The binder covers a mostly helical surface on a DUF6285 domain-containing protein from Pseudomonadota. Arginines are plentiful there, alongside nonpolar isoleucine, phenylalanine and leucine side chains and a loop carrying an aspartate and a proline.

Target sequence: MREQPRGEALLACARRLLRDQVLPALPAERRHALLMSINAMSIAERQLANGDQPERQELAELQGLLDDSKVTLADANRRLAREIRAGRGDPGQAARSAIFTQLRAQGRRRLAESNPKALPKAAR

Starting minibinder, 86 residues: MIEEFKKMLEKNGFTMEEIQEGVYEVKKNGYPDASIFLMFLDEDGKPADSPNSDNEKIVSINKPEEHDSVVDEVFRIRRKFLKENE

A model of the two together, with the target as the first chain:
């Protein structure tokens, strides 16, 4: 197996150089733009490191929730949305707990890539 | 239609901001940790200009259980909007 820098590792190196060497040298009025760029690089790093694993996990969860091992990710999300619109996630409904568990799992995955500081410390 | 839905949410104490094409972050004032993500997509996965598409996805990030009632409010407002605009 060949060793090579992965895209996320290249981004991490560039991000650290920008943060450590370029950011302190910038005039104050330019630092906001660089900080936004560094943050965007961090998000891209996490997305590249994860690859398609979060989508495969989501699919497996939705296939279990919908009891349908043949559903695609897009169709599974459309079915879940229709079930929520029909009220199957409302208080008192049998499926509510499973639906909300799924919604929280998806939200945590989204935050883990876009803004992990918003996650609870235990979910790190 | 999406702008009309956004105005209805805002009247009920929510904010709605587009964070990606076709993806909206919804929050209730006073509940900064309860982000609800709505997606209004057509059958091809492209942004739909109507909130009555079957391709909506609602994602909630909840630290405490009381935030589930915020999600329930959004579900009710959406159902009311769809009835009023069908």

None of these binders has been made or assayed; all structures and binding effects are computed. Each trial alters the best design so far, called the incumbent, and is compared with it. Substitutions always refer to the binder.

Trial 1. What does R79L, in the binder's second helix, do?

Prediction: It is expected to hurt. The binder's Arg79 hydrogen-bonds to the backbone of target Ile84, rests against target Arg85 and forms a salt bridge with target Asp90. Leucine offers neither charge nor a side-chain hydrogen bond, which may be why the variant cannot be placed reliably on the target. The starting design remains the incumbent.

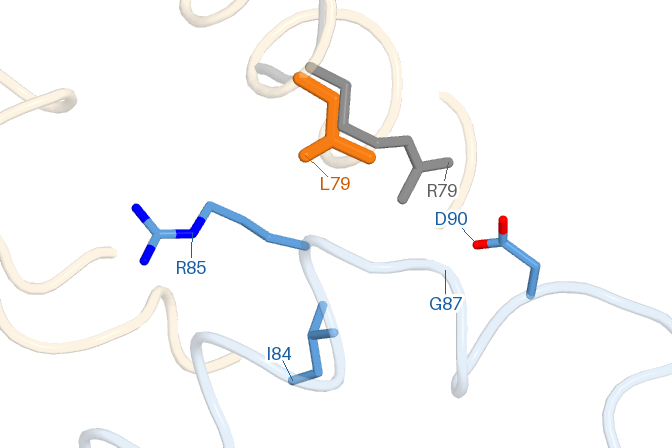
R79L is overlaid on the earlier pose near target Ile84, Arg85 and Asp90, with the old side chain gray, the new one orange and target residues blue. Each close-up shows one of several predicted models, with close polar atoms joined by dashes; some don't hold up in repeat predictions, and the text doesn't count them.

Trial 2. How does D72M, in the same helix, fare?

Prediction: The calculation strongly disfavors it. The binder's Asp72 lies against target Pro91 and pairs with the positive charge of target Arg96. The methionine variant has no dependable binding geometry, plausibly because a neutral side chain cannot keep that salt bridge. Asp72 stays.

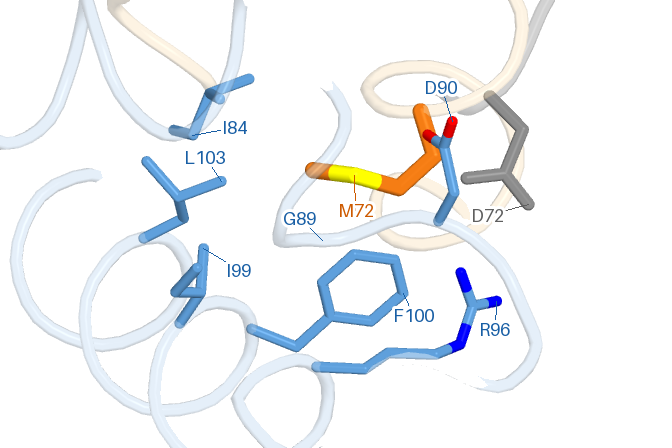
D72M is shown with target residues including Ile84, Asp90, Arg96 and Phe100.

Trial 3. What happens with the small polar side chain of R79N?

Prediction: This is expected to hurt badly, and the variant's placement is uncertain. Asparagine can donate hydrogen bonds, but it is uncharged and probably too short to replace arginine's links to target Ile84 and Asp90. The binder keeps Arg79.

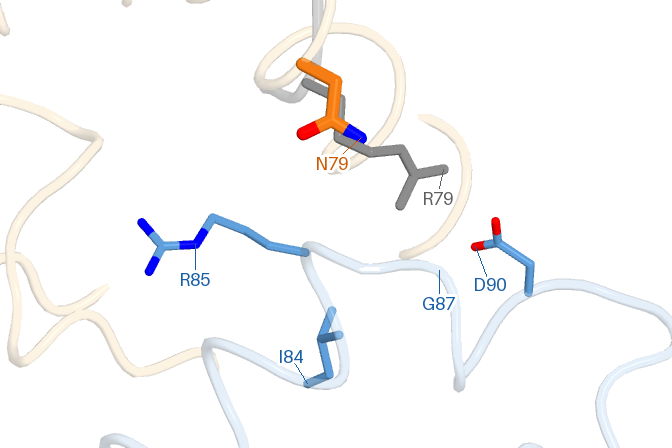
R79N is superimposed on the earlier pose beside target Ile84, Arg85, Gly87 and Asp90.

Trial 4. What is the effect of N52D, in a binder loop?

Prediction: It is favored, and the variant becomes the incumbent. Asparagine and aspartate both only graze target Arg85, though a negative charge may suit that positive neighbor. Elsewhere, binder Ile61 gains contact with target Pro120, while binder Glu56 no longer lies against target Arg85. These contacts alone do not clearly explain the gain.

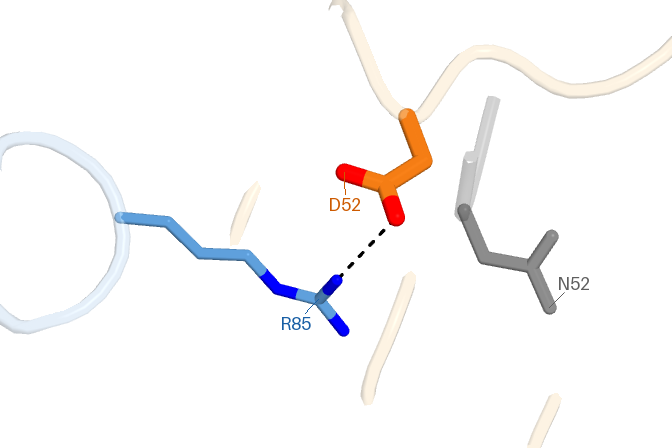
N52D appears with target Arg85.

Trial 5. Does K57M, in the binder's fourth strand, help or hurt?

Prediction: On this incumbent, it is expected to hurt greatly. The binder's Lys57 leans on target Gln106, whereas the variant yields no trustworthy arrangement to inspect. Methionine keeps a long, flexible chain but removes the charge. Why that matters in this setting is unclear, and the variant is set aside.

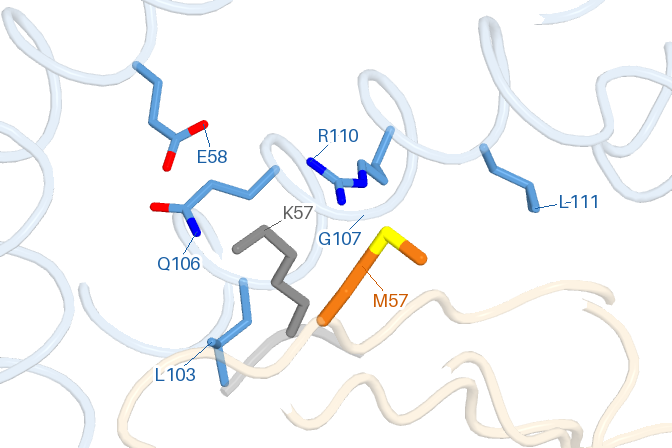
K57M is drawn with target residues including Glu58, Leu103, Gln106 and Arg110.

Trial 6. How does R79Q compare with the incumbent?

Prediction: It is heavily disfavored and leaves the binding mode unresolved. Glutamine reaches farther than asparagine but still cannot form a salt bridge with target Asp90. Taken together, the leucine, asparagine and glutamine variants suggest that this site rewards arginine's combination of length, charge and hydrogen bonding. Binder Arg79 is retained.

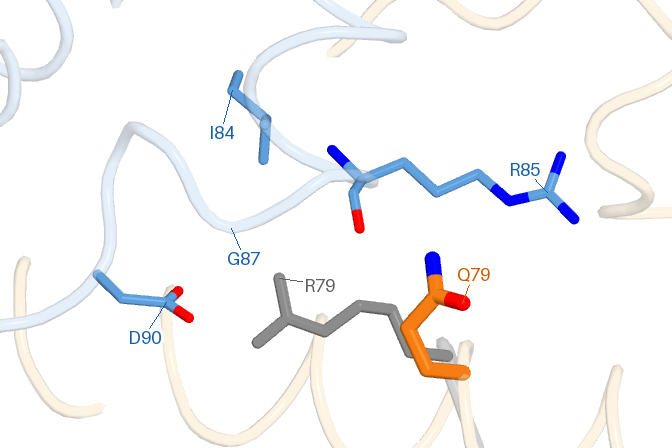
R79Q is laid over the earlier pose with target Ile84, Arg85, Gly87 and Asp90.

Trial 7. What follows from I58W, in the fourth strand?

Prediction: The substitution is expected to hurt a great deal. The binder's Ile58 makes a nonpolar contact with target Leu103. Tryptophan is also hydrophobic, but its broad, rigid rings may not fit the same space, and no convincing complex emerges. The incumbent stands.

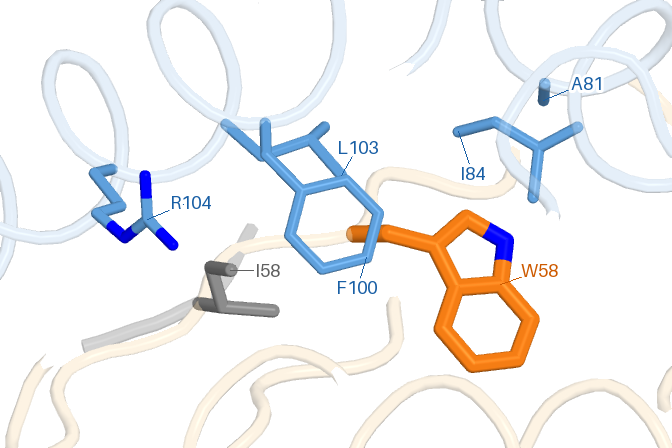
I58W is overlaid on the earlier pose among target Ala81, Ile84, Phe100, Leu103 and Arg104.

Trial 8. What does the combination I19E+Q20D+E56M do?

Prediction: The calculation disfavors it by a wide margin. In the binder's first strand, Ile19 brushes target Arg110 and Gln20 hydrogen-bonds to it; neither acidic replacement holds a lasting target contact. In the fourth strand, Glu56 skims target Ala81, Ile84, Leu103 and Gln106, while Met56 skims target Asn77 and Ala81. Binder Val59 and Ile61 also lose their respective contacts with target Gly107 and Pro120. The missing hydrogen bond may contribute, but no single substitution can be blamed, and none is kept.

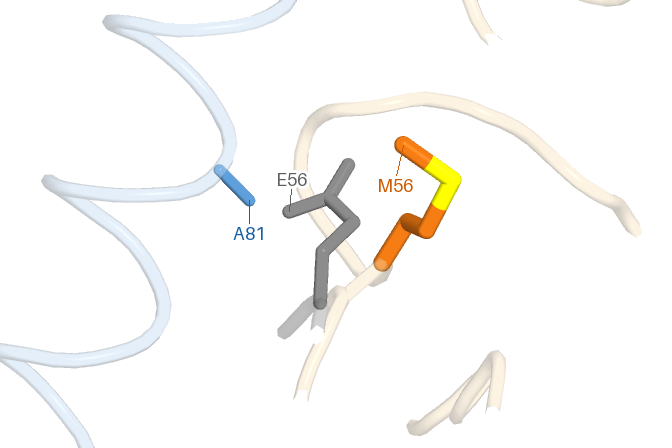
E56M is shown near target Ala81, with the old binder laid onto the new pose.

Trial 9. How does the design respond to I61E, in the fourth strand?

Prediction: It is expected to hurt severely. The binder's Ile61 nestles against target Leu111 and Pro120, both nonpolar. A glutamate there would probably have to shed water without gaining a charged partner, and the variant cannot be positioned with confidence. Isoleucine stays.

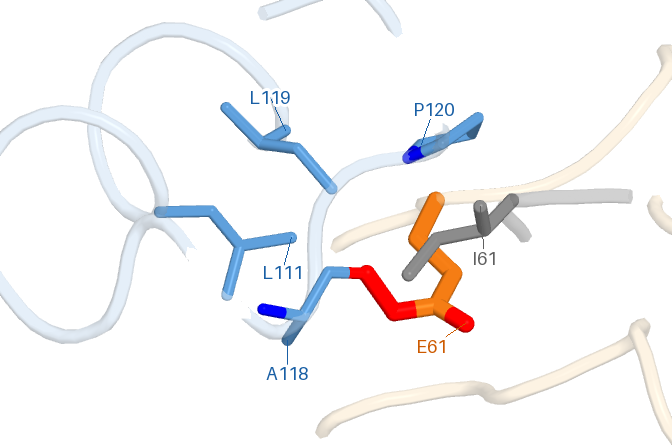
I61E appears with target Leu111, Ala118, Leu119 and Pro120.

Trial 10. What about Q20G, in the first strand?

Prediction: This is strongly disfavored, with no reliable fit to the target. Glycine removes the side chain that hydrogen-bonds to target Arg110 and may also loosen the strand. The earlier aspartate variant lacks that bond too, which is consistent with a need for glutamine's reach. The binder retains Gln20.

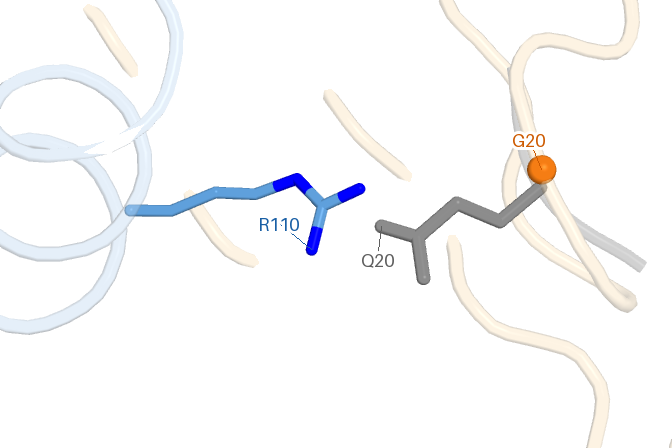
Q20G is superimposed on the earlier pose next to target Arg110.

Trial 11. Where does the loop substitution N55T leave the design?

Prediction: Essentially no change is expected. The binder's Asn55 lightly contacts target Asn77 and Ala81, and threonine is just as marginal beside target Arg78. Binder Ile61 loses its contact with target Pro120 at little apparent cost. The loop position seems peripheral, and the incumbent is unchanged.

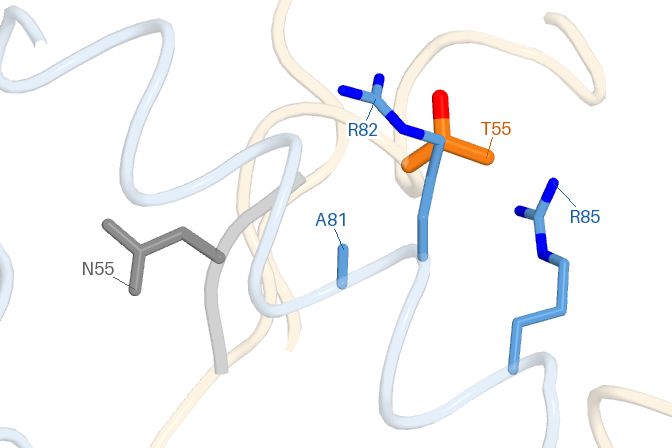
N55T is drawn with target Ala81, Arg82 and Arg85, the old binder overlaid on the new pose.

Trial 12. How does L41V+K57M+L82I fare?

Prediction: The set is expected to help, and all three substitutions carry forward. In the binder's third strand, Leu41 has no persistent target contact, but Val41 sits against target Arg78. In the second helix, Ile82 settles against target Arg85, which Leu82 only grazes. Binder Met57 trades lysine's contact with target Gln106 for a light touch on target Ala81.

The binder also shifts: its Glu56, Ile58 and Val59 now meet target Arg82, Asn77 and Leu103, respectively, while its Val59 leaves target Gly107 and its Ile61 leaves target Pro120. The branched side chains may suit the hydrocarbon stems of the target's arginines. Since K57M alone is strongly disfavored, its companions appear to matter, though their separate effects are unknown.

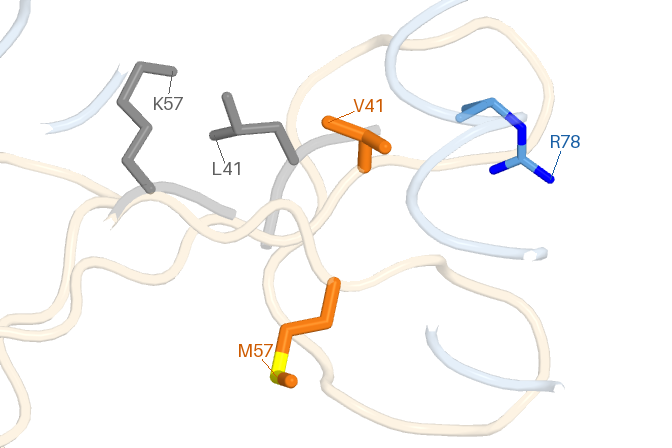
K57M and L41V are shown with target Arg78, the old binder superimposed on the new pose.

Trial 13. What is the effect of E43N, in a binder loop?

Prediction: The calculation is about neutral. The binder's Glu43 has only glancing contact with target Arg78, whereas Asn43 hydrogen-bonds to it through the backbone, a bond that needs no particular side chain. Binder Lys63 also ceases to crowd the like-charged target Arg104. Neither change yields a clear net benefit, so Glu43 stays.

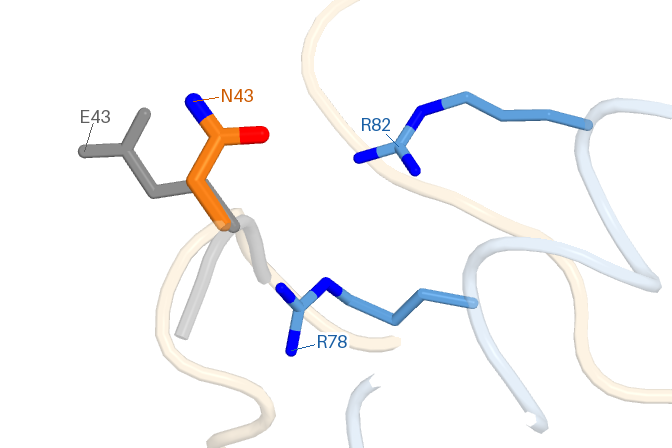
E43N appears beside target Arg78 and Arg82.

Trial 14. Does K63V, in the loop after the fourth strand, help or hurt?

Prediction: It is expected to help and joins the incumbent. The binder's Lys63 holds a positive charge close to target Arg104. Valine removes that charge, and its backbone hydrogen-bonds to the same arginine. Relief of repulsion is a likely reason for the gain, which comes even though binder Glu65 loses its packing and salt bridge with target Arg104.

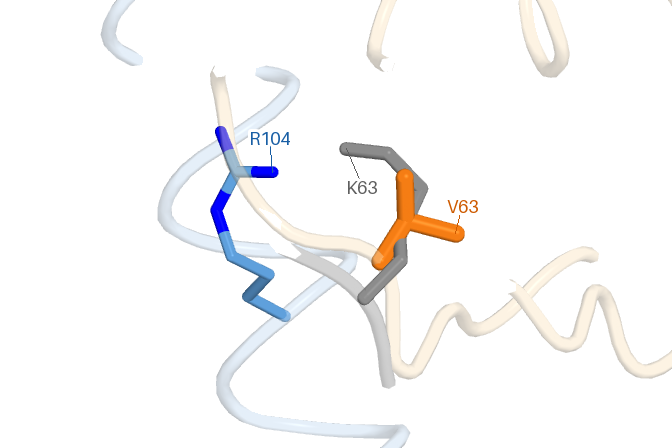
K63V is drawn next to target Arg104.

Trial 15. What does G45A, another loop substitution, do?

Prediction: It comes out roughly level with the incumbent. The binder's Gly45 scarcely reaches target Arg78, while alanine, with its added methyl group, rests against target Ala74 and Arg78. The extra contact may be too small to matter, and glycine is kept.

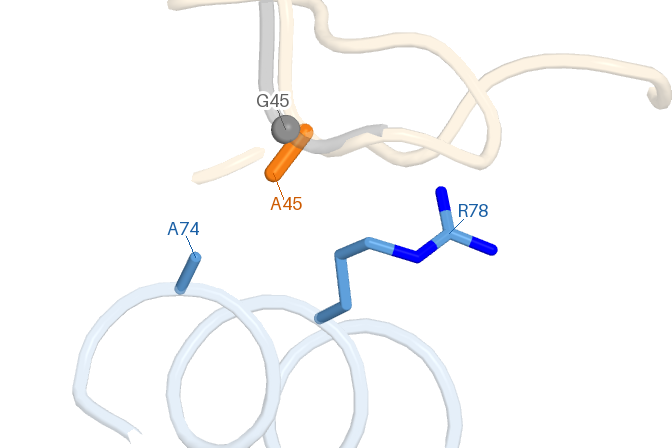
G45A is shown with target Ala74 and Arg78.

Trial 16. How does M57L+V71F+I82W compare?

Prediction: The combination is disfavored and is not adopted. Binder Leu57, like methionine, just brushes target Ala81. Binder Phe71 keeps valine's contact with target Phe100 and adds target Leu103, while binder Trp82 lies against target Arg85 as isoleucine does. The binder's Glu43 and Ser53 lose their backbone hydrogen bonds to target Arg78 and Arg85, respectively, although its Val41 gains one to target Arg78 and its Asp72 is no longer close to the like-charged target Asp90. The larger rings may unsettle the fit, but the trial isolates no substitution.

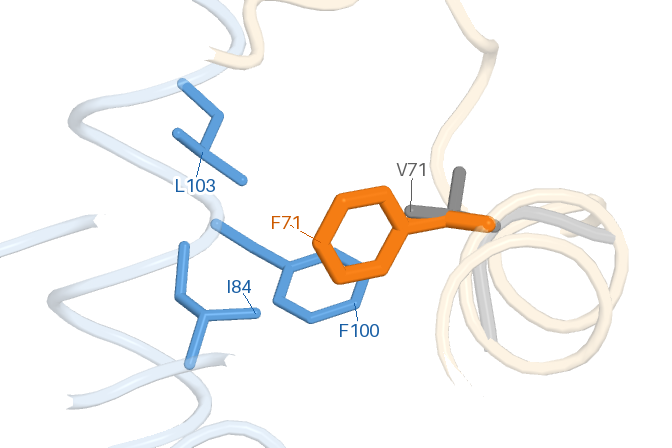
V71F appears among target Ile84, Phe100 and Leu103.

The best design overall is the incumbent from trial 14, carrying L41V+N52D+K57M+K63V+L82I. The calculation favors it by a large margin over the start, and its interface is predicted with confidence.

Final sequence: MIEEFKKMLEKNGFTMEEIQEGVYEVKKNGYPDASIFLMFVDEDGKPADSPDSDNEMIVSINVPEEHDSVVDEVFRIRRKFIKENE

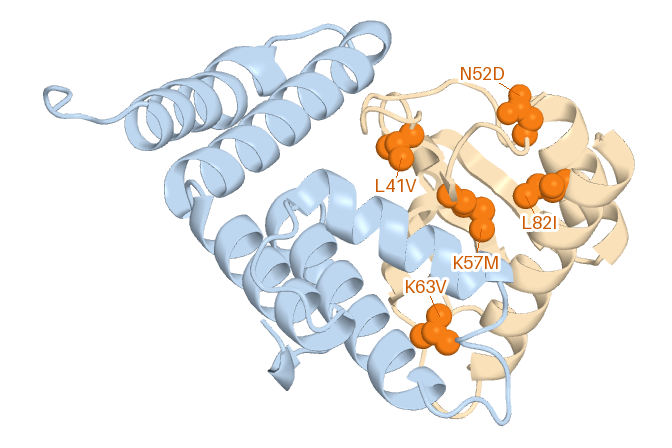
The whole final complex is shown with the target pale blue, the binder pale orange and the side chains that differ from the start as orange spheres.

For this target, the predictions favor a binder whose second helix supplies matched charges: Arg79 for target Asp90 and the backbone of target Ile84, and Asp72 for target Arg96. They also favor keeping the binder's Gln20 as a hydrogen-bond partner for target Arg110, and isoleucine at binder positions 58 and 61. In the final model, binder Ile61 contacts target Phe100, Leu103 and Arg104 and pairs backbone to backbone with that leucine. The binder's Asp68, Val71 and Phe75 also gather around target Phe100, although none is varied alone.

Around this core, the predictions favor aspartate at binder position 52, uncharged valine at 63, and Val41, Met57 and Ile82 as a set. The substitutions tried at loop positions 43, 45 and 55 make little difference. The changes to avoid, on these predictions, are removing the charge at 72 or 79, shortening Gln20, putting tryptophan at 58 or an acid at 61, combining Leu57 with large aromatics at 71 and 82, and leaving a positive charge beside target Arg104.